# Mutating a minibinder against inorganic pyrophosphatase

The target was inorganic pyrophosphatase from Wigglesworthia glossinidia brevipalpis: MNLNSVPAGEKLPNDIYAIIEIPTNSNPIKYEVDKKTGILFVNRFIPTSMFYPCNYGYINHTISLDGDPLDILVPTPYPVLHGSVIRCNPIGVLKMIDESGEDAKIIAMPHQKLLAGYNNNIKNIDDISNLMKSQISHFFEHYKDLEKKKWTKVISWEDVKSAEKEILSSFNRKKTLNI

The starting binder had 69 residues: QTAREILIEFARALRRRMKLAREDGGADGEERRRRARESSDHLMSQFSPENRAEVERLARELDAEEAAQ

A model of the two together, with the target as the first chain:
């Protein structure tokens, strides 16, 4: 399987692909796709009893300022298998700061074509329930609490316009530098 | 956005990361600085030799500007 052939999206920045590494409700094992092999590796066992609140992965062909691809969260009716590629539309971005600096996680909903029969008209971050946003914020602020020298603070939930800027910036960095 | 402007962004981000690590004193501060250096090495390994040298040069320029103030 060649993950390098997966594009960042059908039409950036609003029609994108997420490569899922960790399904919703997963045990706190930090899985990461090894970009050289395309195979999922165990990065570490996180010493917490919290579960992942949402499908977690990355947008291919992007680079954040820390050198990793841009992270993405995709709420779905059921957990999405790791290694899956899901077409989605961004609705917002969660801005954070941690022990390594600034971090951003795109929030995106599955593309409308994947949700036939579901009444889901979620277009921006204000359309997601406050409980869901709180569960996501709570997880990322605390899942590292028992690890020495690791911490995270949530800064803000920002709208779809901010998310689209982050996607374009991350994509253009990688494209322009050819890395 | 030009390649040089992007490399400046990386240089500033690397410096902010190292500054955060320096401001955390004690034993935990040393480990945070070690991890910041490892993360920086990972990032820099992805650049061409020319781009890596430019990021390093820009980071030195930013350090010199801060020291002069």
């Amino acid at each position: 399987m060649n993950l390098n052939s997966v594009p960042a999206g059908e039409k950036l920045p609003n029609d994108i692909y997420a490569i899922i590494e960790i399904p919703t409700n997963s045990n706190p094992i930090k899985y990461e796709v090894d970009k050289k092999t395309g195979i999922l590796f165990v990065n570490r066992f996180i010493p917490t009893s919290m579960f992942y609140p949402c499908n977690y992965g990355y947008i291919n062909h992007t680079i954040s300022l820390d050198g990793d691809p841009l992270d993405i969260l995709v709420p779905t009716p059921y957990p999405v298998l790791h290694g899956s590629v899901i077409r989605c539309n961004p609705i917002g971005v969660l801005k954070m700061i941690d022990e390594s600096g600034e971090d951003a996680k795109i929030i995106a909903m599955p593309h409308q074509k994947l949700l036939a029969g579901y009444n889901n008209n979620i277009k921006n971050i204000d359309d997601i329930s406050n409980l869901m946003k709180s569960q996501i914020s709570h997880f990322f602020e605390h899942y590292k609490d028992l690890e020495k020298k690791k911490w995270t603070k949530v800064i803000s939930w920002e709208d779809v316009k901010s998310a689209e800027k982050e996607i374009l910036s991350s994509f253009n960095r990688k494209k322009t530098l050819n890395i | 956005q030009t390649a040089r402007e992007i490399l400046i962004e990386f240089a500033r981000a690397l410096r902010r990361r190292m500054k955060l690590a320096r401001e955390d004193g004690g034993a935990d501060g040393e480990e945070r600085r070690r991890r910041a250096r490892e993360s920086s090495d990972h990032l820099m390994s992805q650049f061409s030799p020319e781009n890596r040298a430019e990021v390093e040069r820009l980071a030195r320029e930013l350090d010199a500007e801060e020291a002069a103030q």

The site combined a target helix bearing Arg173, Thr176 and Leu177 with loops around Leu65, Ser100 and Lys149. The binder's first helix laid Ile6 and Phe10 against the target helix, while its second helix and the following loop offered Glu31, Leu43, Gln46 and Phe47. Nothing was measured at the bench: all structures and outcomes were computed. Each mutant was made from, and compared with, the best design so far, called the incumbent.

1. The complex bearing R17S, L20N and E31W was predicted to be about as tight as the starting one, which remained the incumbent. Binder Ser17 lacked arginine's hydrogen bond to the backbone of target Ser100, Asn20 only grazed target Glu99, and Trp31 met target Lys148 instead of Lys149. A new salt bridge from binder Asp24 to target Lys149 may have offset the losses.

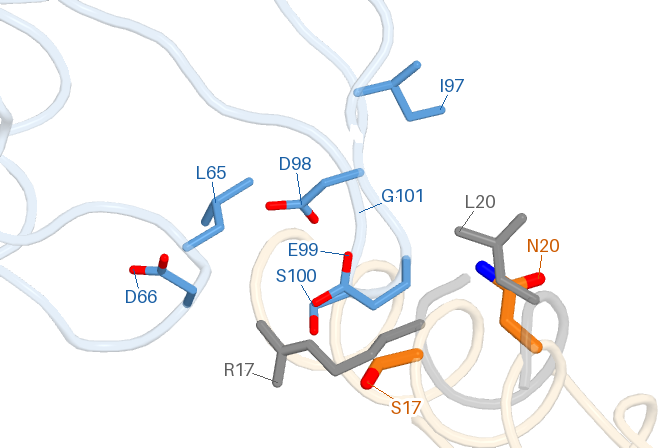
R17S and L20N near target Glu99 and Ser100, with old side chains gray, new ones orange and target residues blue. Only one of the repeated predictions is pictured each time, with dashes for its possible hydrogen bonds; the text counts only contacts that most of the models share.

2. Next came A3L and N51H, and predicted affinity worsened, so the pair was dropped. Binder Leu3 reached target Thr176, while His51, in the third helix, stayed peripheral. Binder Leu7 and Ala13 lost their packing and Arg17 its hydrogen bond, suggesting a shift of the first helix.

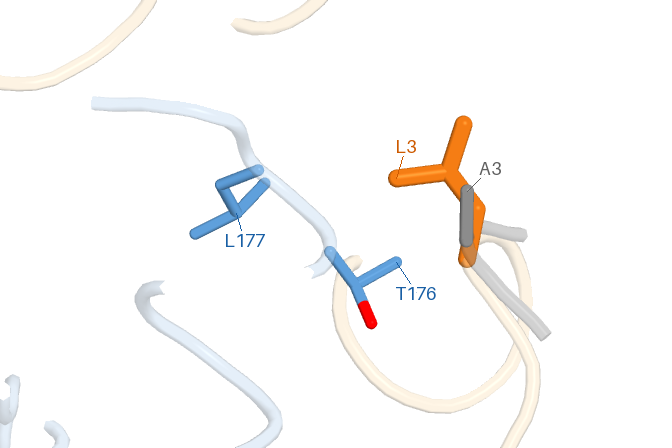
A3L beside target Thr176 and Leu177.

3. With L20R in place, the binder was predicted to outbind the incumbent slightly, and replaced it. Leucine on the first helix had only brushed target Ile97, Asp98 and Gly101. Arginine lay against target Trp151, plausibly helped by its longer reach and its liking for aromatic rings.

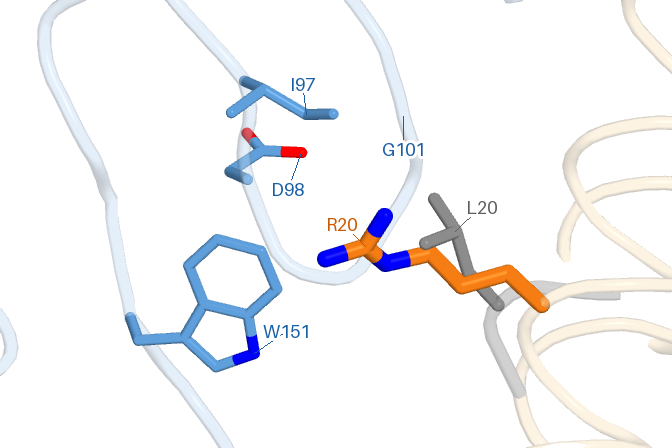
L20R among target Ile97, Asp98, Gly101 and Trp151.

4. The computed verdict on Q46K was neutral for binding, and the incumbent stayed. This binder loop residue exchanged a hydrogen bond to the backbone of target Gly67 for packing against Ile63 and Gly67, while binder Phe10 lost touch with Ile63. Gains and losses apparently cancelled.

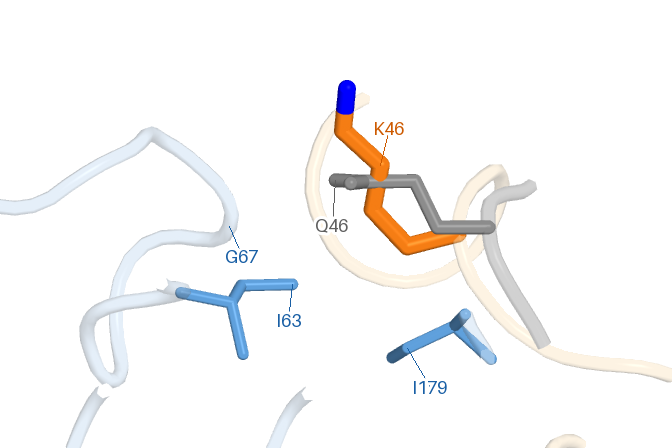
Q46K near target Ile63, Gly67 and Ile179.

5. The complex bearing I6D and R20W was predicted to be far looser, and the mutant was discarded. It could not be placed reliably on the target, so its contacts were unknown. Binder Ile6 had nestled against target Arg173, Thr176 and Leu177, where a short, charged aspartate would probably fit poorly, though Trp20 may have shared the blame.

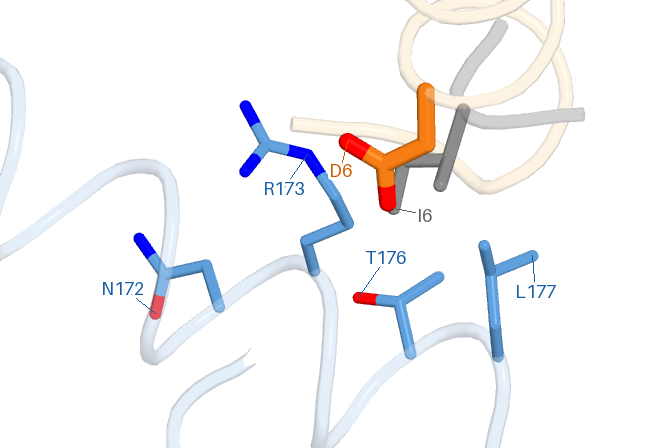
I6D with target Arg173, Thr176 and Leu177.

6. For F10W and R17T, predicted affinity fell sharply, and neither was kept. Binder Trp10 retained phenylalanine's partners, adding target Ile179 and a hydrogen bond to the Leu65 backbone. However, binder Thr17 lacked the bond to target Ser100, and binder Phe47 left target Leu177. The larger ring may have crowded the site, but the mutations were not separated. Extra contacts alone were a poor guide.

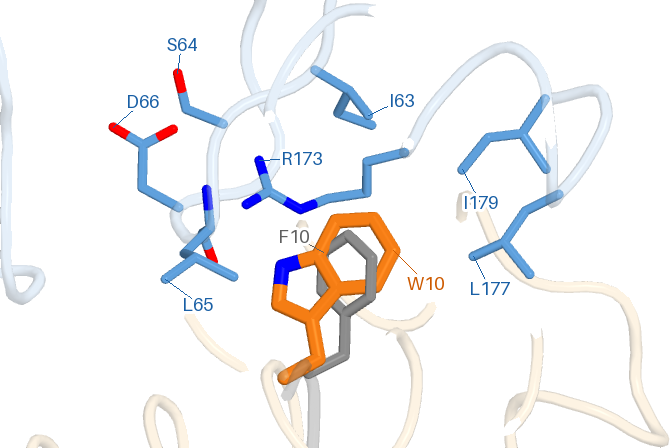
F10W among target Ile63, Leu65, Arg173, Leu177 and Ile179.

7. Carrying A3L and L43M, the binder was expected to outbind the incumbent, and took its place. Binder Leu3 again met target Thr176, while second-helix position 43 moved from target Asp66 and Gly67 to Leu65 and Asp66. Flexible, nonpolar methionine plausibly suited Leu65, although neither mutation was tested alone. Binder His42 also gained contact with target Asp68.

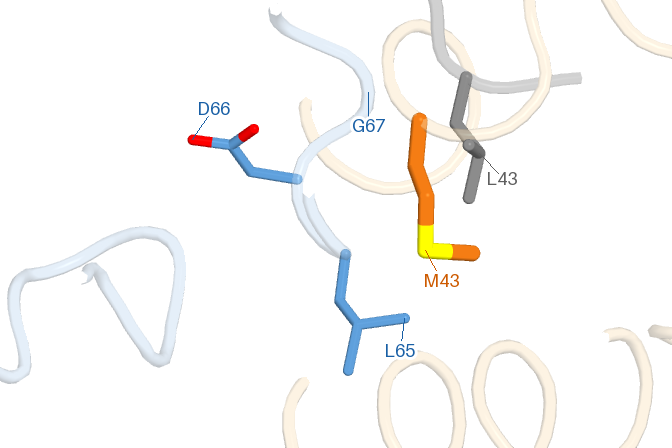
L43M beside target Leu65, Asp66 and Gly67.

8. I6Q with M43K was modelled as strongly destabilizing for binding and was rejected. No dependable bound structure emerged. Both mutations put polar groups where nonpolar binder side chains had rested on target leucines, Ile6 on Leu177 and Met43 on Leu65, so lost hydrophobic packing was a likely cause.

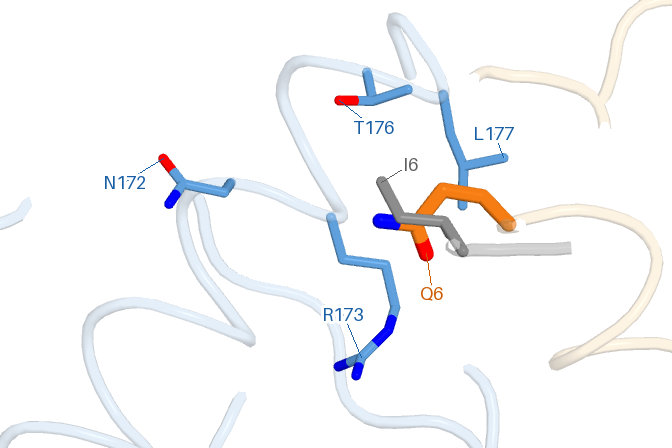
I6Q with target Arg173, Thr176 and Leu177.

9. The complex bearing N51H alone was predicted to be looser, leaving the incumbent unchanged. Both old and new side chains merely skimmed target Leu177, so direct contacts did not explain the result. Binder Gln46 and Phe47 both lost target Ile179, hinting at an indirect disturbance of their loop.

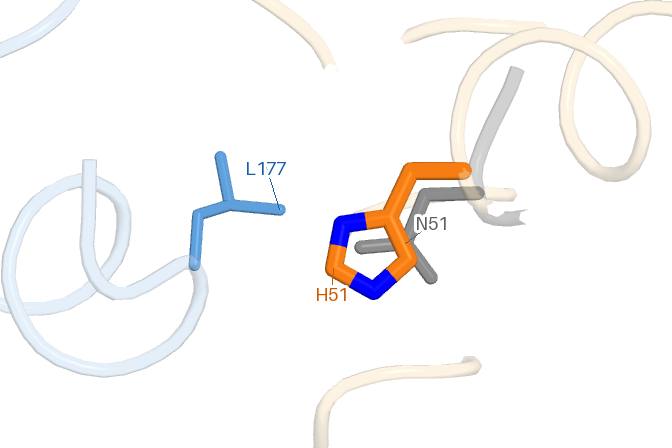
N51H near target Leu177.

10. Q46K and S48L followed; predicted affinity worsened, and both were set aside. Binder Lys46 gained a hydrogen bond to the backbone of target Gly67 and a salt bridge to Asp68. Yet binder positions 46 and 47 lost target Ile179, which Leu48 hardly reached. Since Q46K had been neutral in an earlier background, suspicion fell on S48L or the combination.

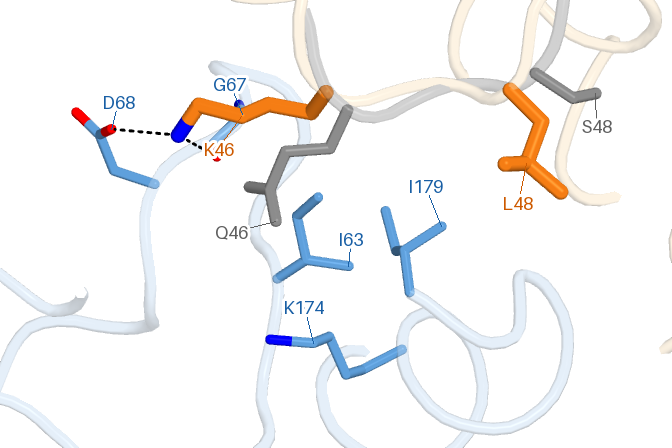
Q46K and S48L near target Gly67, Asp68 and Ile179.

11. With L3Q, S39T and H42K, the binder was predicted to match the incumbent, which stayed. Binder Gln3 shifted from target Thr176 to Leu177, and Thr39 made only glancing contact. Binder Lys42 replaced histidine's hydrogen bond and packing at target Asp68 with a salt bridge, perhaps an even trade.

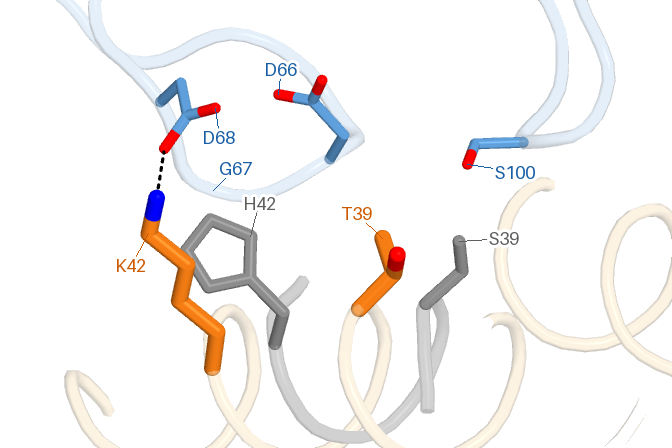
H42K and S39T near target Asp66, Asp68 and Ser100.

12. R35S with S39A was computed to be slightly stabilizing for binding, giving a new incumbent. On the binder's second helix, Ser35 removed a positive charge close to target Lys150, and Ala39 settled against target Ser100, which serine had scarcely touched. Reduced repulsion, closer packing or both could have helped.

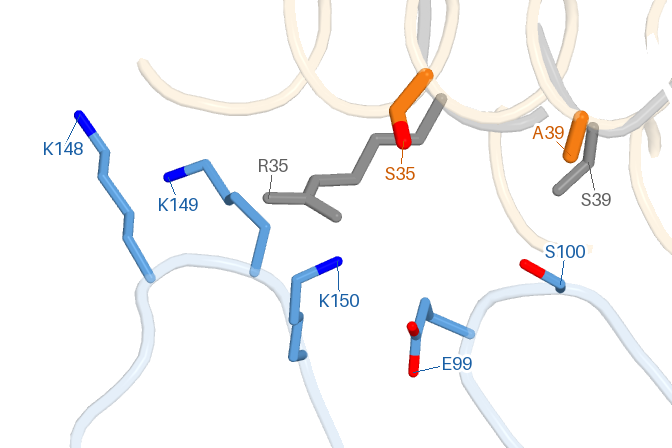
R35S and S39A near target Ser100 and Lys150.

13. The complex bearing R20I, R32Y and H42Y was predicted to be slightly tighter, and all three were carried forward. Binder Arg20 had by now moved onto target Ile97; isoleucine kept that nonpolar partner and added Glu99. Binder Tyr32 reached target Lys149, where arginine had made no lasting contact. Binder Tyr42 preserved the hydrogen bond to target Asp68 and also covered Gly67, while binder Asp24 gained a hydrogen bond to target Trp151. Broader packing probably helped, but no single mutation could be credited.

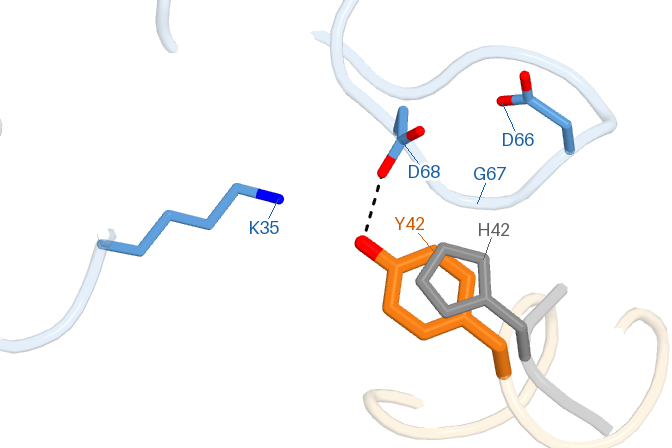
H42Y beside target Asp66, Gly67 and Asp68.

14. After T2S, predicted affinity was maintained, and the incumbent was retained. Neither side chain at the binder's N-terminal end engaged the target steadily, consistent with the lack of effect.

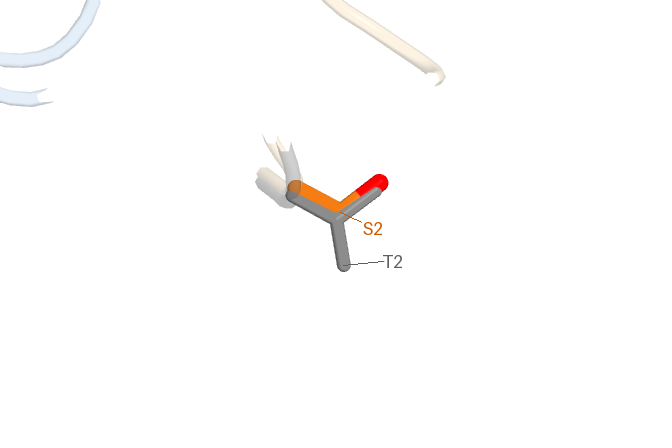
T2S, with no target residue close enough to be drawn.

15. With Q46K in this later background, the binder was expected to match the incumbent and was not adopted. Lysine again traded the hydrogen bond to target Gly67 for packing. Binder Phe47 lost target Leu177 and Ile179, but a salt bridge from binder Glu31 to target Lys148 may have compensated.

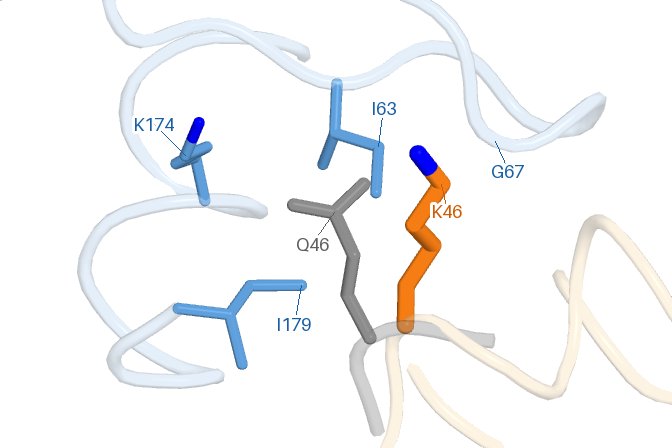
Q46K near target Ile63, Gly67, Lys174 and Ile179.

16. The computed verdict on L3T and R17S was strongly destabilizing for binding, and the pair was rejected. Binder Thr3 barely reached target Thr176, and Ser17 bonded to the backbone of target Glu99 instead of Ser100. Binder Phe10 also lost target Leu177, and Asp24 its bond to target Trp151. R17S had been tolerated in the first mutant, so the damage probably depended on L3T or the surrounding sequence.

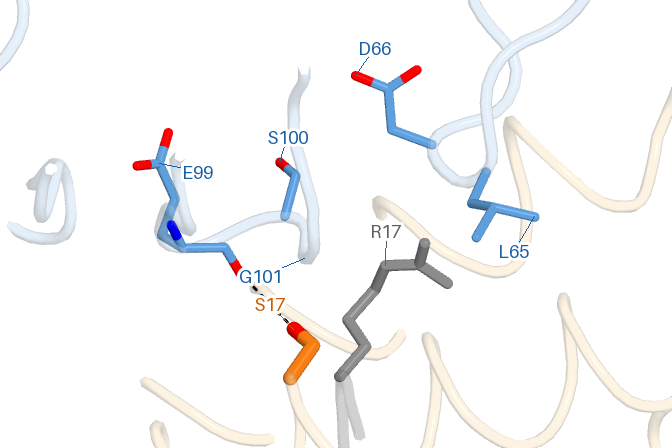
R17S near target Glu99, Ser100 and Gly101.

The best design was mutant 13, predicted to bind far better than the start. It carried A3L, L20I, R32Y, R35S, S39A, H42Y and L43M: QTLREILIEFARALRRRMKIAREDGGADGEEYRRSAREASDYMMSQFSPENRAEVERLARELDAEEAAQ

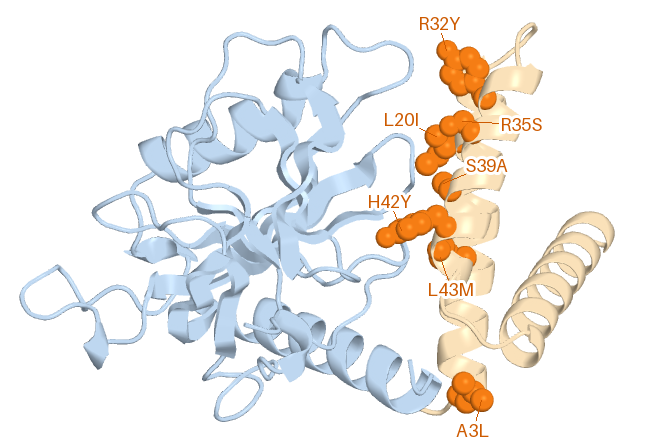
The final complex, with the target pale blue, the binder pale orange and side chains that differ from the start as orange spheres.

Against this target, the predictions favored a nonpolar center: binder Ile6 and Phe10 against the target helix, Leu3 on Thr176, Met43 on Leu65, and Phe47 on Leu177 and Ile179. Around it, they favored side chains able to pair with polar groups: binder Glu9 with target Arg173, Arg16 with Glu102, Arg17 with the Ser100 backbone, Asp24 with Trp151, Glu31 with Lys149, and Tyr42 with Asp68. Smaller predicted gains accompanied a binder residue at 20 able to pack, an aromatic at 32, an uncharged residue at 35 and alanine at 39. Position 46 accepted glutamine or lysine.

The predictions disfavored histidine at binder position 51. They also argued against polar replacements at 6 and 43, tryptophan at 10, leucine at 48 and, in some backgrounds, a short side chain at 17, although those warnings came only from combined mutations.